Researcher: The target is an AlpA family transcriptional regulator from Burkholderiales.

Target sequence: MKNTTAAPVVSPSIDTAPPPTLPAIGLSTWAQIDPFLPIGRETWRKLVRAGKAPQPIRLSLTCVAYRNEEVHKYLADPLGYRA

Starting nanobody: QLQLVESGGGLVQAGGSLRLSCTASGSSDLMGWFRQGPGKEREFVAYIDVDSGRTYYADSVKGRFTISRDNAKNTLYLQMNSLKSEDTAVYYCAADDLSRSDETVWGKGTRVTVSS

In silico complex, binder last:
Amino acid sequence: MKNTTAAPVVSPSIDTAPPPTLPAIGLSTWAQIDPFLPIGRETWRKLVRAGKAPQPIRLSLTCVAYRNEEVHKYLADPLGYRA
Amino acid sequence: QLQLVESGGGLVQAGGSLRLSCTASGSSDLMGWFRQGPGKEREFVAYIDVDSGRTYYADSVKGRFTISRDNAKNTLYLQMNSLKSEDTAVYYCAADDLSRSDETVWGKGTRVTVSS
Repeated sequence: MKNTTAAPVVSPSIDTAPPPTLPAIGLSTWAQIDPFLPIGRETWRKLVRAGKAPQPIRLSLTCVAYRNEEVHKYLADPLGYRA
Repeated sequence: QLQLVESGGGLVQAGGSLRLSCTASGSSDLMGWFRQGPGKEREFVAYIDVDSGRTYYADSVKGRFTISRDNAKNTLYLQMNSLKSEDTAVYYCAADDLSRSDETVWGKGTRVTVSS
């Protein structure tokens, strides 16, 4: 066990630039993938229901996320993607 | 049931501009343009998400073509600028109604010829 550092207080400010790209791996929420998508939230929900978009992973009763790898596959071929 | 009627095709000189129109008889979630050049397979050009207005373009047309839609007229547009001979094709309007089981509805196409 190696907790060797004091806990610094870090308060991220409100001034954040949007990231230029979606991370290649890991999980992202709707809010994080939204700026990169060529469609809106309602169409995304319909595509997910139809198996034509990355499927959500439920993290909690109120939180879902998407695999970044699958989102990138969707972005590479939005019209042909199948889950 | 959903029907798509294209118009606006014609002969235009290289470097010129042309605007295609597509009127839809019903609702859809995604609308777009595809094209098929002589001896080539049909290829994607652009589409628009009807609800959000977001757009997506093939790399070959980015910066030269603009897709847009008039919601009140249920009409899709493709503004084509800086036309090149390789843009010569039959252009097809396409629409998806994700609420139905049908995949894609296609128009009959409109011919665009770009002359040097």

Modeller: All structures and binding effects discussed here are predicted, not measured.

Researcher: The first trial puts isoleucine in place of the binder's Leu98, numbering sequentially along each chain. The leucine rests against target Lys46 and Leu47. What happens?

Modeller: Predicted affinity increases, so this becomes the incumbent, the design that further replacements build on. Isoleucine touches the same residues, and its different branching may simply fit them better.

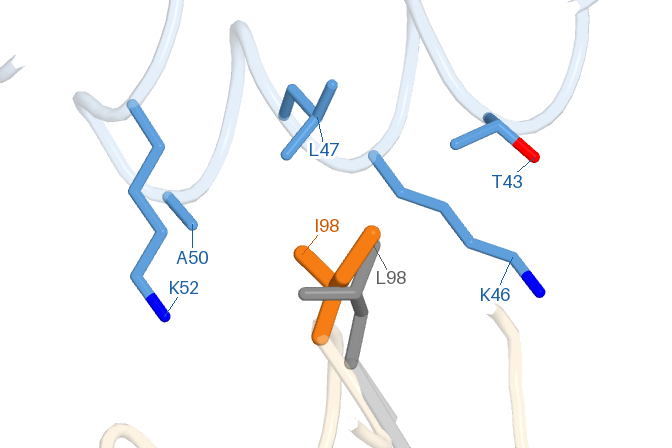
Isoleucine (orange) in place of Leu98 (gray), with target Thr43, Lys46, Leu47, Ala50 and Lys52 in blue. Here and below, any dashes link polar atoms that lie close in one sampled model; the text goes by what most predictions agree on, which may be fewer bonds.

Researcher: What about glutamate in place of Asp29, which forms a salt bridge with target Lys46?

Modeller: Predicted affinity falls sharply, and no reliable bound arrangement emerges. The charge is unchanged, so perhaps the extra methylene carries the carboxylate somewhere it is poorly accommodated.

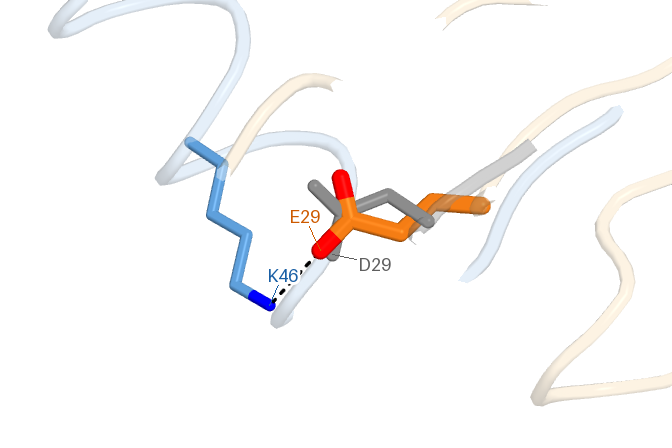
Glutamate in place of Asp29, with target Lys46.

Researcher: Next come leucine in place of Tyr47 and glutamine in place of Asp102. The tyrosine lies against target Pro38, Ile39 and Leu79, while the aspartate pairs with target Lys52.

Modeller: Predicted affinity decreases. On the target, the new leucine reaches only Leu79, and the glutamine has a backbone hydrogen bond with Lys52 instead of a salt bridge. Either the reduced nonpolar coverage or the lost charge pair could be responsible.

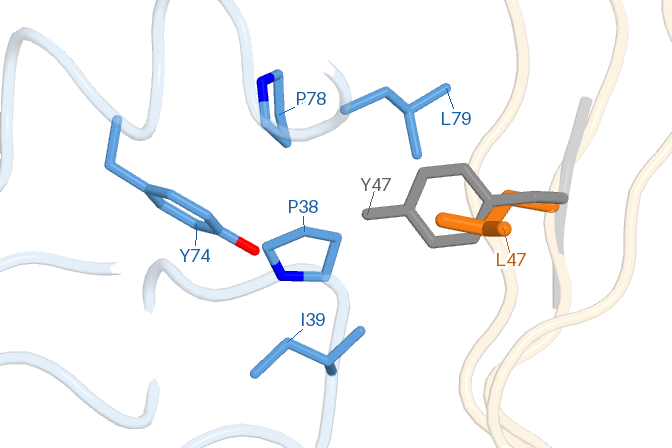
Leucine in place of Tyr47, with target Pro38, Ile39, Tyr74, Pro78 and Leu79.

Researcher: Take tyrosine in place of Asp49 with serine in place of Ile98. Asp49 touches target Ile39 and Thr43, hydrogen bonding to that threonine and the target's Gly40 backbone. Ile98 meets target Lys46 and Leu47.

Modeller: There is a large decrease in predicted affinity, with no dependable placement of the binder. Tyrosine may crowd a close polar site, and serine offers little hydrophobic surface, but this trial cannot separate the effects.

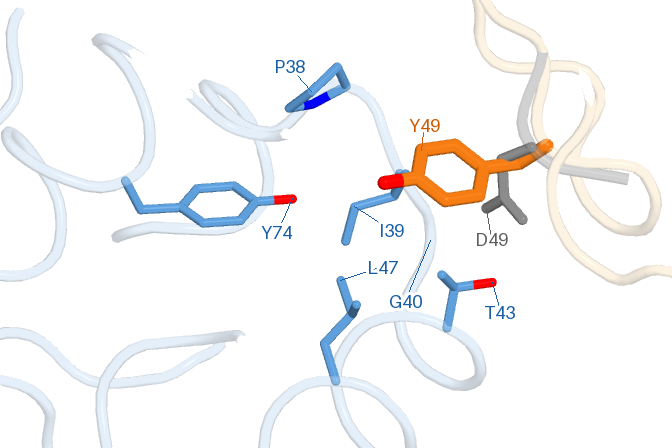
Tyrosine in place of Asp49, overlaid on the earlier design's pose near target Ile39, Gly40 and Thr43.

Researcher: And glutamate in place of Ile98 alone, against the same target Lys46 and Leu47?

Modeller: Predicted affinity falls steeply, and the binding geometry is uncertain. Despite the nearby lysine, this spot seems to favor a hydrocarbon side chain. Leucine and the stem of lysine are both nonpolar, and stripping water from a carboxylate to bury it there would be costly.

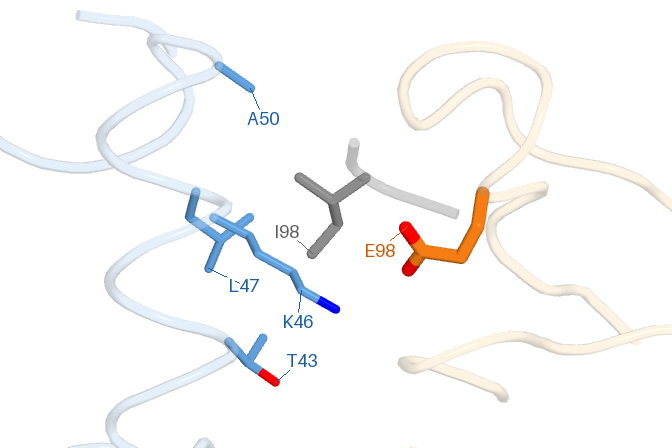
Glutamate in place of Ile98, overlaid on the earlier design's pose near target Thr43, Lys46, Leu47 and Ala50.

Researcher: The binder's Asp96 forms a salt bridge with target Lys52. How does phenylalanine in place of Asp96 fare?

Modeller: Predicted affinity rises, and Phe96 joins Ile98 in the incumbent. The ring only grazes target Leu79, while binder Leu30 loses touch with target Thr43, and binder Phe34 with target Leu79. These contacts do not explain the gain. Possibly it helps to remove a partly buried charge.

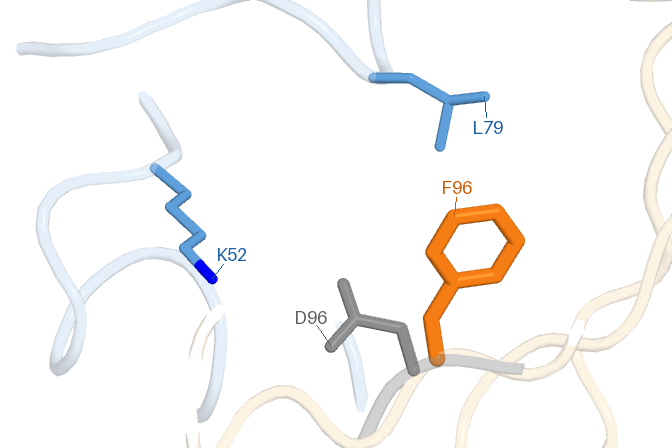
Phenylalanine in place of Asp96, with target Lys52 and Leu79.

Researcher: Now tyrosine in place of Asp49 comes with arginine in place of Asp51. Asp49 still engages target Ile39, Gly40 and Thr43, whereas Asp51 just brushes target Glu42 and Thr43.

Modeller: Predicted affinity decreases greatly, leaving no trustworthy model of the complex. Both variants carrying Tyr49 behave this way, which suggests that the small hydrogen bond acceptor matters, though neither isolates it.

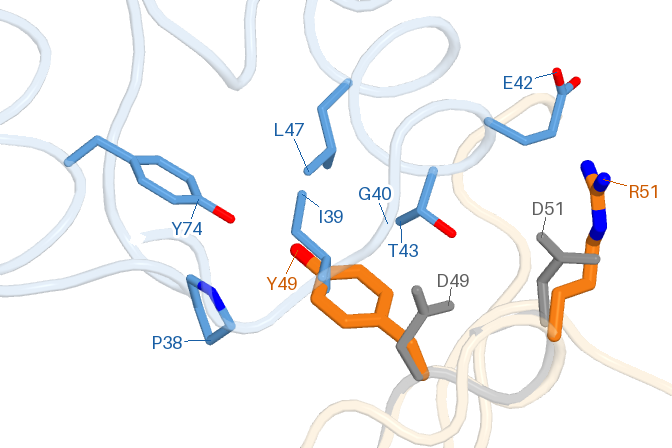
Tyrosine in place of Asp49 and arginine in place of Asp51, overlaid on the earlier design's pose near target Ile39, Gly40, Glu42 and Thr43.

Researcher: What of valine in place of Tyr47 plus glycine in place of Ser52? Here the tyrosine covers target Pro38, Ile39, Pro78 and Leu79, and the serine hydrogen bonds to the target's Gly40 backbone.

Modeller: The pair brings a steep fall in predicted affinity, and the binder cannot be placed with confidence. Valine is probably too short to span that patch, and glycine has no hydroxyl to offer. Either or both could contribute.

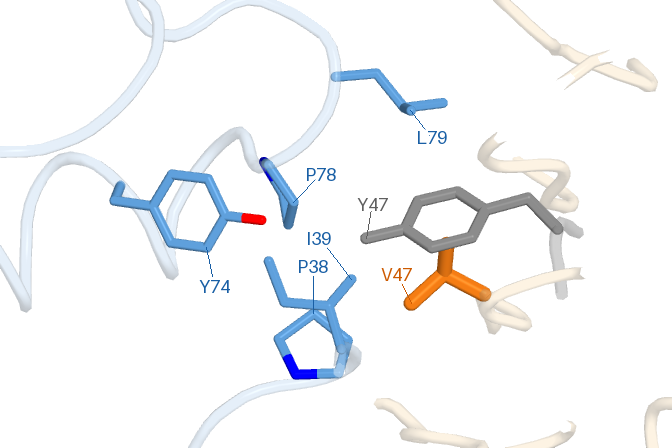
Valine in place of Tyr47, with target Pro38, Ile39, Tyr74, Pro78 and Leu79.

Researcher: Consider leucine in place of Ser52 and lysine in place of Arg54. The serine bonds to target Gly40. The arginine hydrogen bonds to the target backbone at Asp34, Leu37 and Ile39, forms a salt bridge with that aspartate, and lies along target Pro38 and Ile39.

Modeller: Predicted affinity falls a long way, with no clear binding mode. Lysine keeps the charge but lacks arginine's flat array of hydrogen bond donors. That may matter, although the serine replacement could also account for the result.

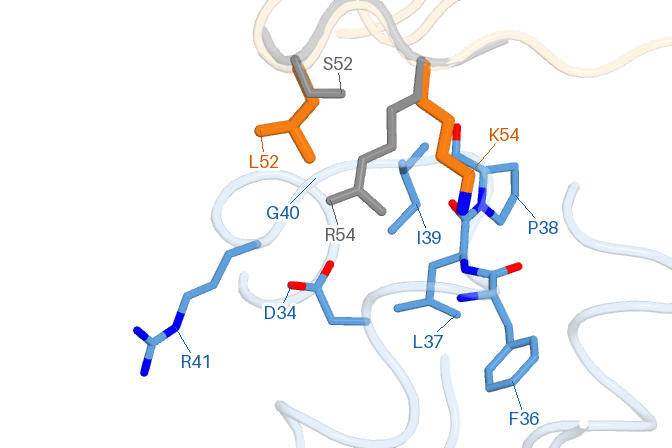
Leucine in place of Ser52 and lysine in place of Arg54, overlaid on the earlier design's pose near target Asp34, Leu37, Pro38, Ile39 and Gly40.

Researcher: Suppose the only change is isoleucine in place of Arg54, whose target partners are Asp34, Leu37, Pro38 and Ile39.

Modeller: A large decrease in predicted affinity follows. Isoleucine still touches target Pro38 and Ile39, but the arginine's hydrogen bonds and salt bridge are gone. Binder Ser52 also loses its bond to target Gly40, while binder Tyr47 gains one to the target's Pro38 backbone. Nonpolar contact apparently cannot substitute for the arginine's polar network.

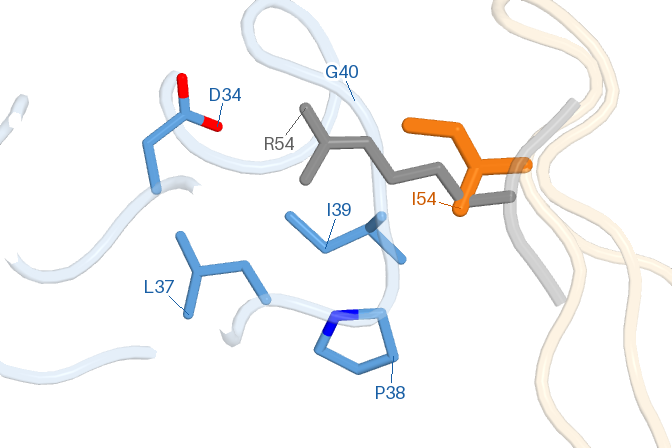
Isoleucine in place of Arg54, with target Asp34, Leu37, Pro38, Ile39 and Gly40.

Researcher: How about tyrosine in place of Arg100, which has no consistent contact with the target?

Modeller: Predicted affinity is essentially unchanged, and the incumbent stays. Tyrosine finds no lasting partner either, which probably explains the tolerance. A salt bridge appears between binder Asp102 and target Arg82, without evident benefit.

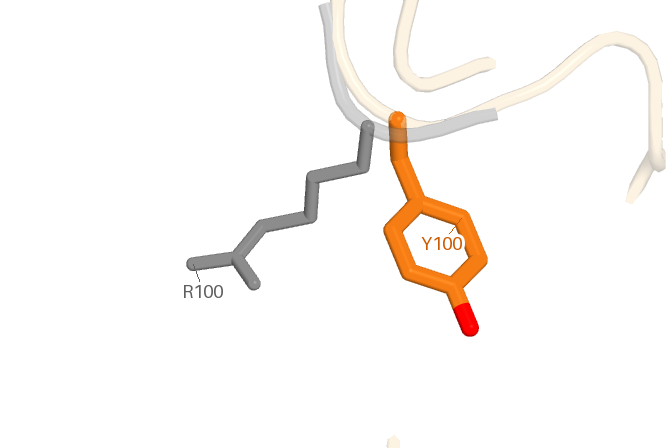
Tyrosine in place of Arg100, with no target residue near enough to show.

Researcher: What does leucine in place of Ser52 do by itself, where the serine bonds to the target's Gly40 backbone?

Modeller: Predicted affinity decreases sharply, and no convincing complex forms in the model. So this replacement is damaging even with binder Arg54 intact. Leucine's side chain cannot make the hydrogen bond and may be too bulky so near the target backbone.

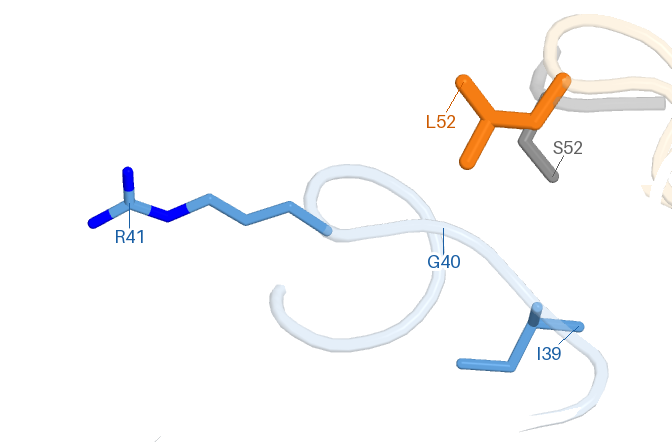
Leucine in place of Ser52, overlaid on the earlier design's pose near target Ile39, Gly40 and Arg41.

Researcher: And tyrosine in place of Ser52, at that same contact with target Gly40?

Modeller: Again predicted affinity falls heavily, with the binder's position unresolved. Tyrosine has a hydroxyl, but holds it much farther from the main chain. The site seems to need small size and hydrogen bonding together.

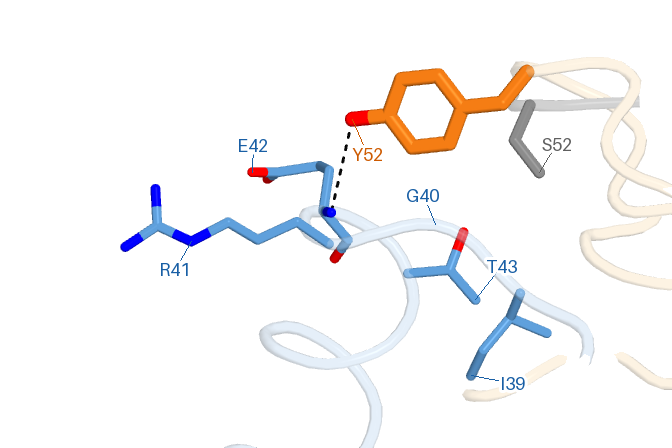
Tyrosine in place of Ser52, with target Ile39, Gly40, Arg41, Glu42 and Thr43.

Researcher: Another trial combines methionine in place of Asp29 with proline in place of Ser101. The aspartate pairs with target Lys46, and the serine lightly touches target Lys52.

Modeller: Predicted affinity increases, and both enter the incumbent. Met29 lies against target Thr43, Lys46 and Leu47, while Pro101 has no regular target contact. Binder Ile98 leaves target Lys46 and picks up target Lys52 and Leu79. Binder Tyr47 trades its packing against target Pro38 for a hydrogen bond to that residue's backbone. A flexible, uncharged side chain may suit this helix face better than either acid, but proline could also help by stiffening the binder's loop, so neither earns sole credit.

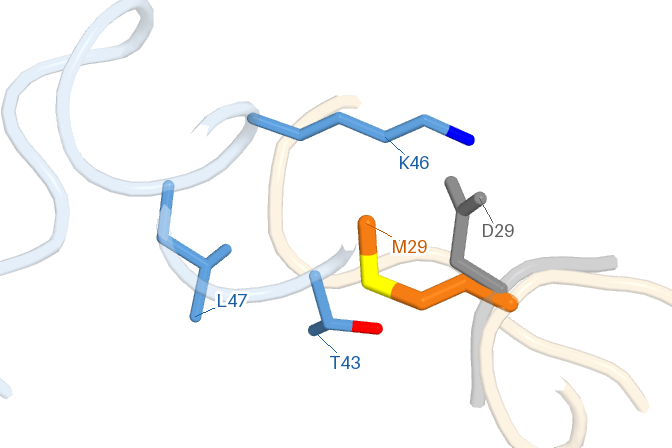
Methionine in place of Asp29, with target Thr43, Lys46 and Leu47.

Researcher: Then there is methionine in place of Arg54 with glycine in place of Tyr56. The arginine holds target Asp34 and Leu37 through Ile39, and the tyrosine rests on target Pro38 and Pro78.

Modeller: Predicted affinity falls far below the incumbent's, and the bound structure is too uncertain to interpret. Losing the arginine's polar bonds, the ring's contact with the prolines, or both is the likely cause.

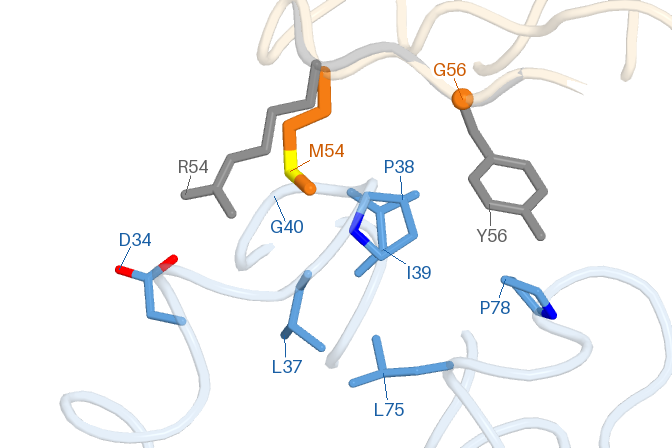
Methionine in place of Arg54 and glycine in place of Tyr56, overlaid on the earlier design's pose near target Asp34, Leu37, Pro38, Ile39 and Pro78.

Researcher: What follows from tyrosine in place of Phe96, which only skims target Leu79?

Modeller: Predicted affinity decreases greatly. Tyr96 hydrogen bonds to target Lys52, binder Glu103 forms a salt bridge with that lysine, and binder Ile98 reaches target Ala50. However, binder Met29 and Ile98 both lose target Leu47, and binder Tyr47 loses its bond to target Pro38. Satisfying the added hydroxyl may pull the interface away from more valuable hydrophobic contacts.

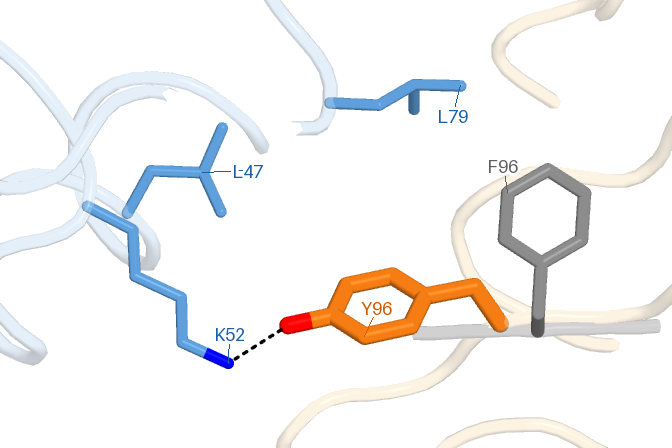
Tyrosine in place of Phe96, with target Leu47, Lys52 and Leu79.

Researcher: And phenylalanine in place of Tyr56, the ring against target Pro38 and Pro78?

Modeller: The fall in predicted affinity is large. Phenylalanine still meets both prolines, although binder Met29 slips off target Leu47. The hydroxyl appears to matter, but the contacts do not show why.

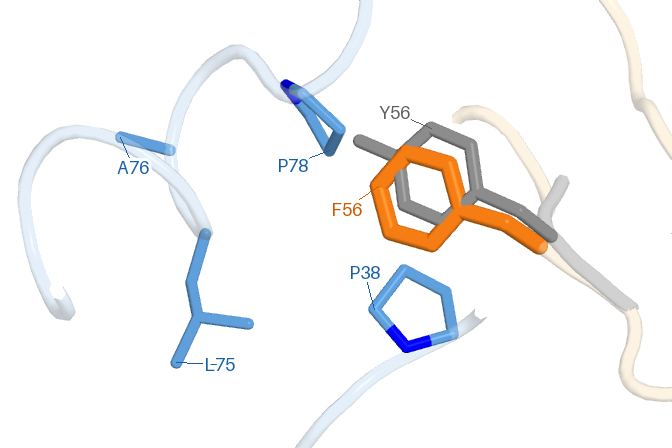
Phenylalanine in place of Tyr56, with target Pro38, Leu75, Ala76 and Pro78.

Researcher: What about asparagine in place of Asp51 together with aspartate in place of Ser99? Asp51 now sits against target Glu42, and Ser99 grazes target Leu47 and Ala50.

Modeller: Predicted affinity decreases steeply. Neither new residue keeps a stable target contact. Binder Met29 loses target Leu47, binder Tyr47 loses its bond to target Pro38, and binder Ile98 shifts from target Lys52 to Lys46. A new charge beside a nonpolar patch might unsettle the fit, but the two replacements cannot be disentangled.

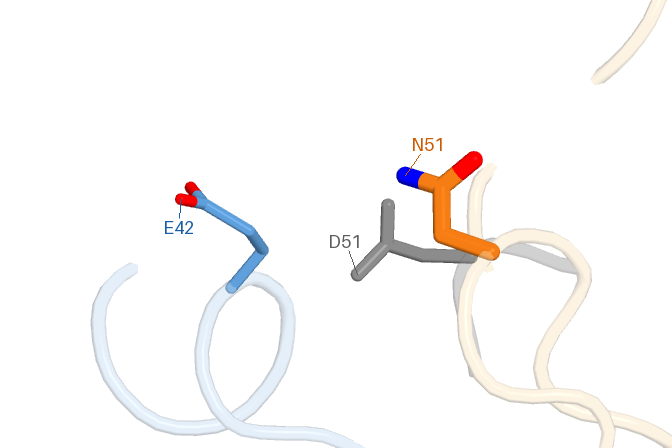
Asparagine in place of Asp51, with target Glu42.

Researcher: Which design is best overall?

Modeller: The incumbent carrying Met29, Phe96, Ile98 and Pro101. Its predicted affinity is far above that of the start, and its interface is modelled with confidence.

Final sequence: QLQLVESGGGLVQAGGSLRLSCTASGSSMLMGWFRQGPGKEREFVAYIDVDSGRTYYADSVKGRFTISRDNAKNTLYLQMNSLKSEDTAVYYCAAFDISRPDETVWGKGTRVTVSS

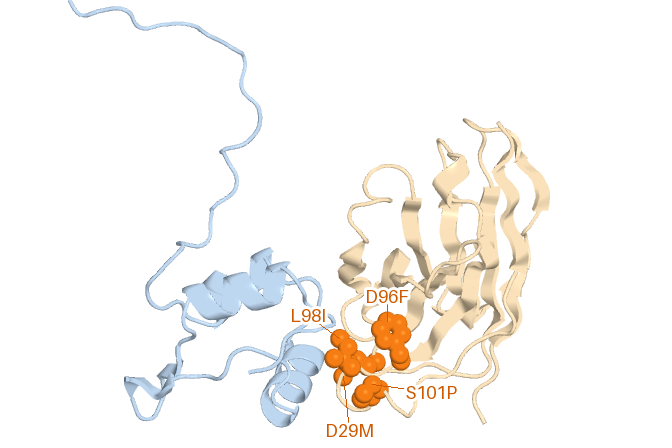
The whole final complex, with the target pale blue, the binder pale orange and side chains that differ from the start as orange spheres.

Researcher: So what does this target want from a binder?

Modeller: The predictions favor precise polar contacts with the target's backbone from Leu37 to Gly40. On the binder, that means arginine at 54, which also pairs with target Asp34, a small hydroxyl side chain at 52, and probably aspartate at 49.

Around these, they favor covering nonpolar surface. Binder Phe44, Tyr47 and Tyr56 spread over the patch formed by target Pro38, Ile39, Pro78 and Leu79, with tyrosine clearly preferred to phenylalanine at 56. Near target Leu47 and Leu79, the binder does best with isoleucine at 98, phenylalanine at 96, and the combination of methionine at 29 and proline at 101.

The predictions argue against glutamate at binder positions 29 and 98, bulk at 52, a purely nonpolar side chain at 54 and tyrosine at 96. Less directly, they also disfavor shrinking 47 or enlarging 49. They give little reason to answer every target lysine with an acid, since the best design gives up the salt bridges at binder positions 29 and 96.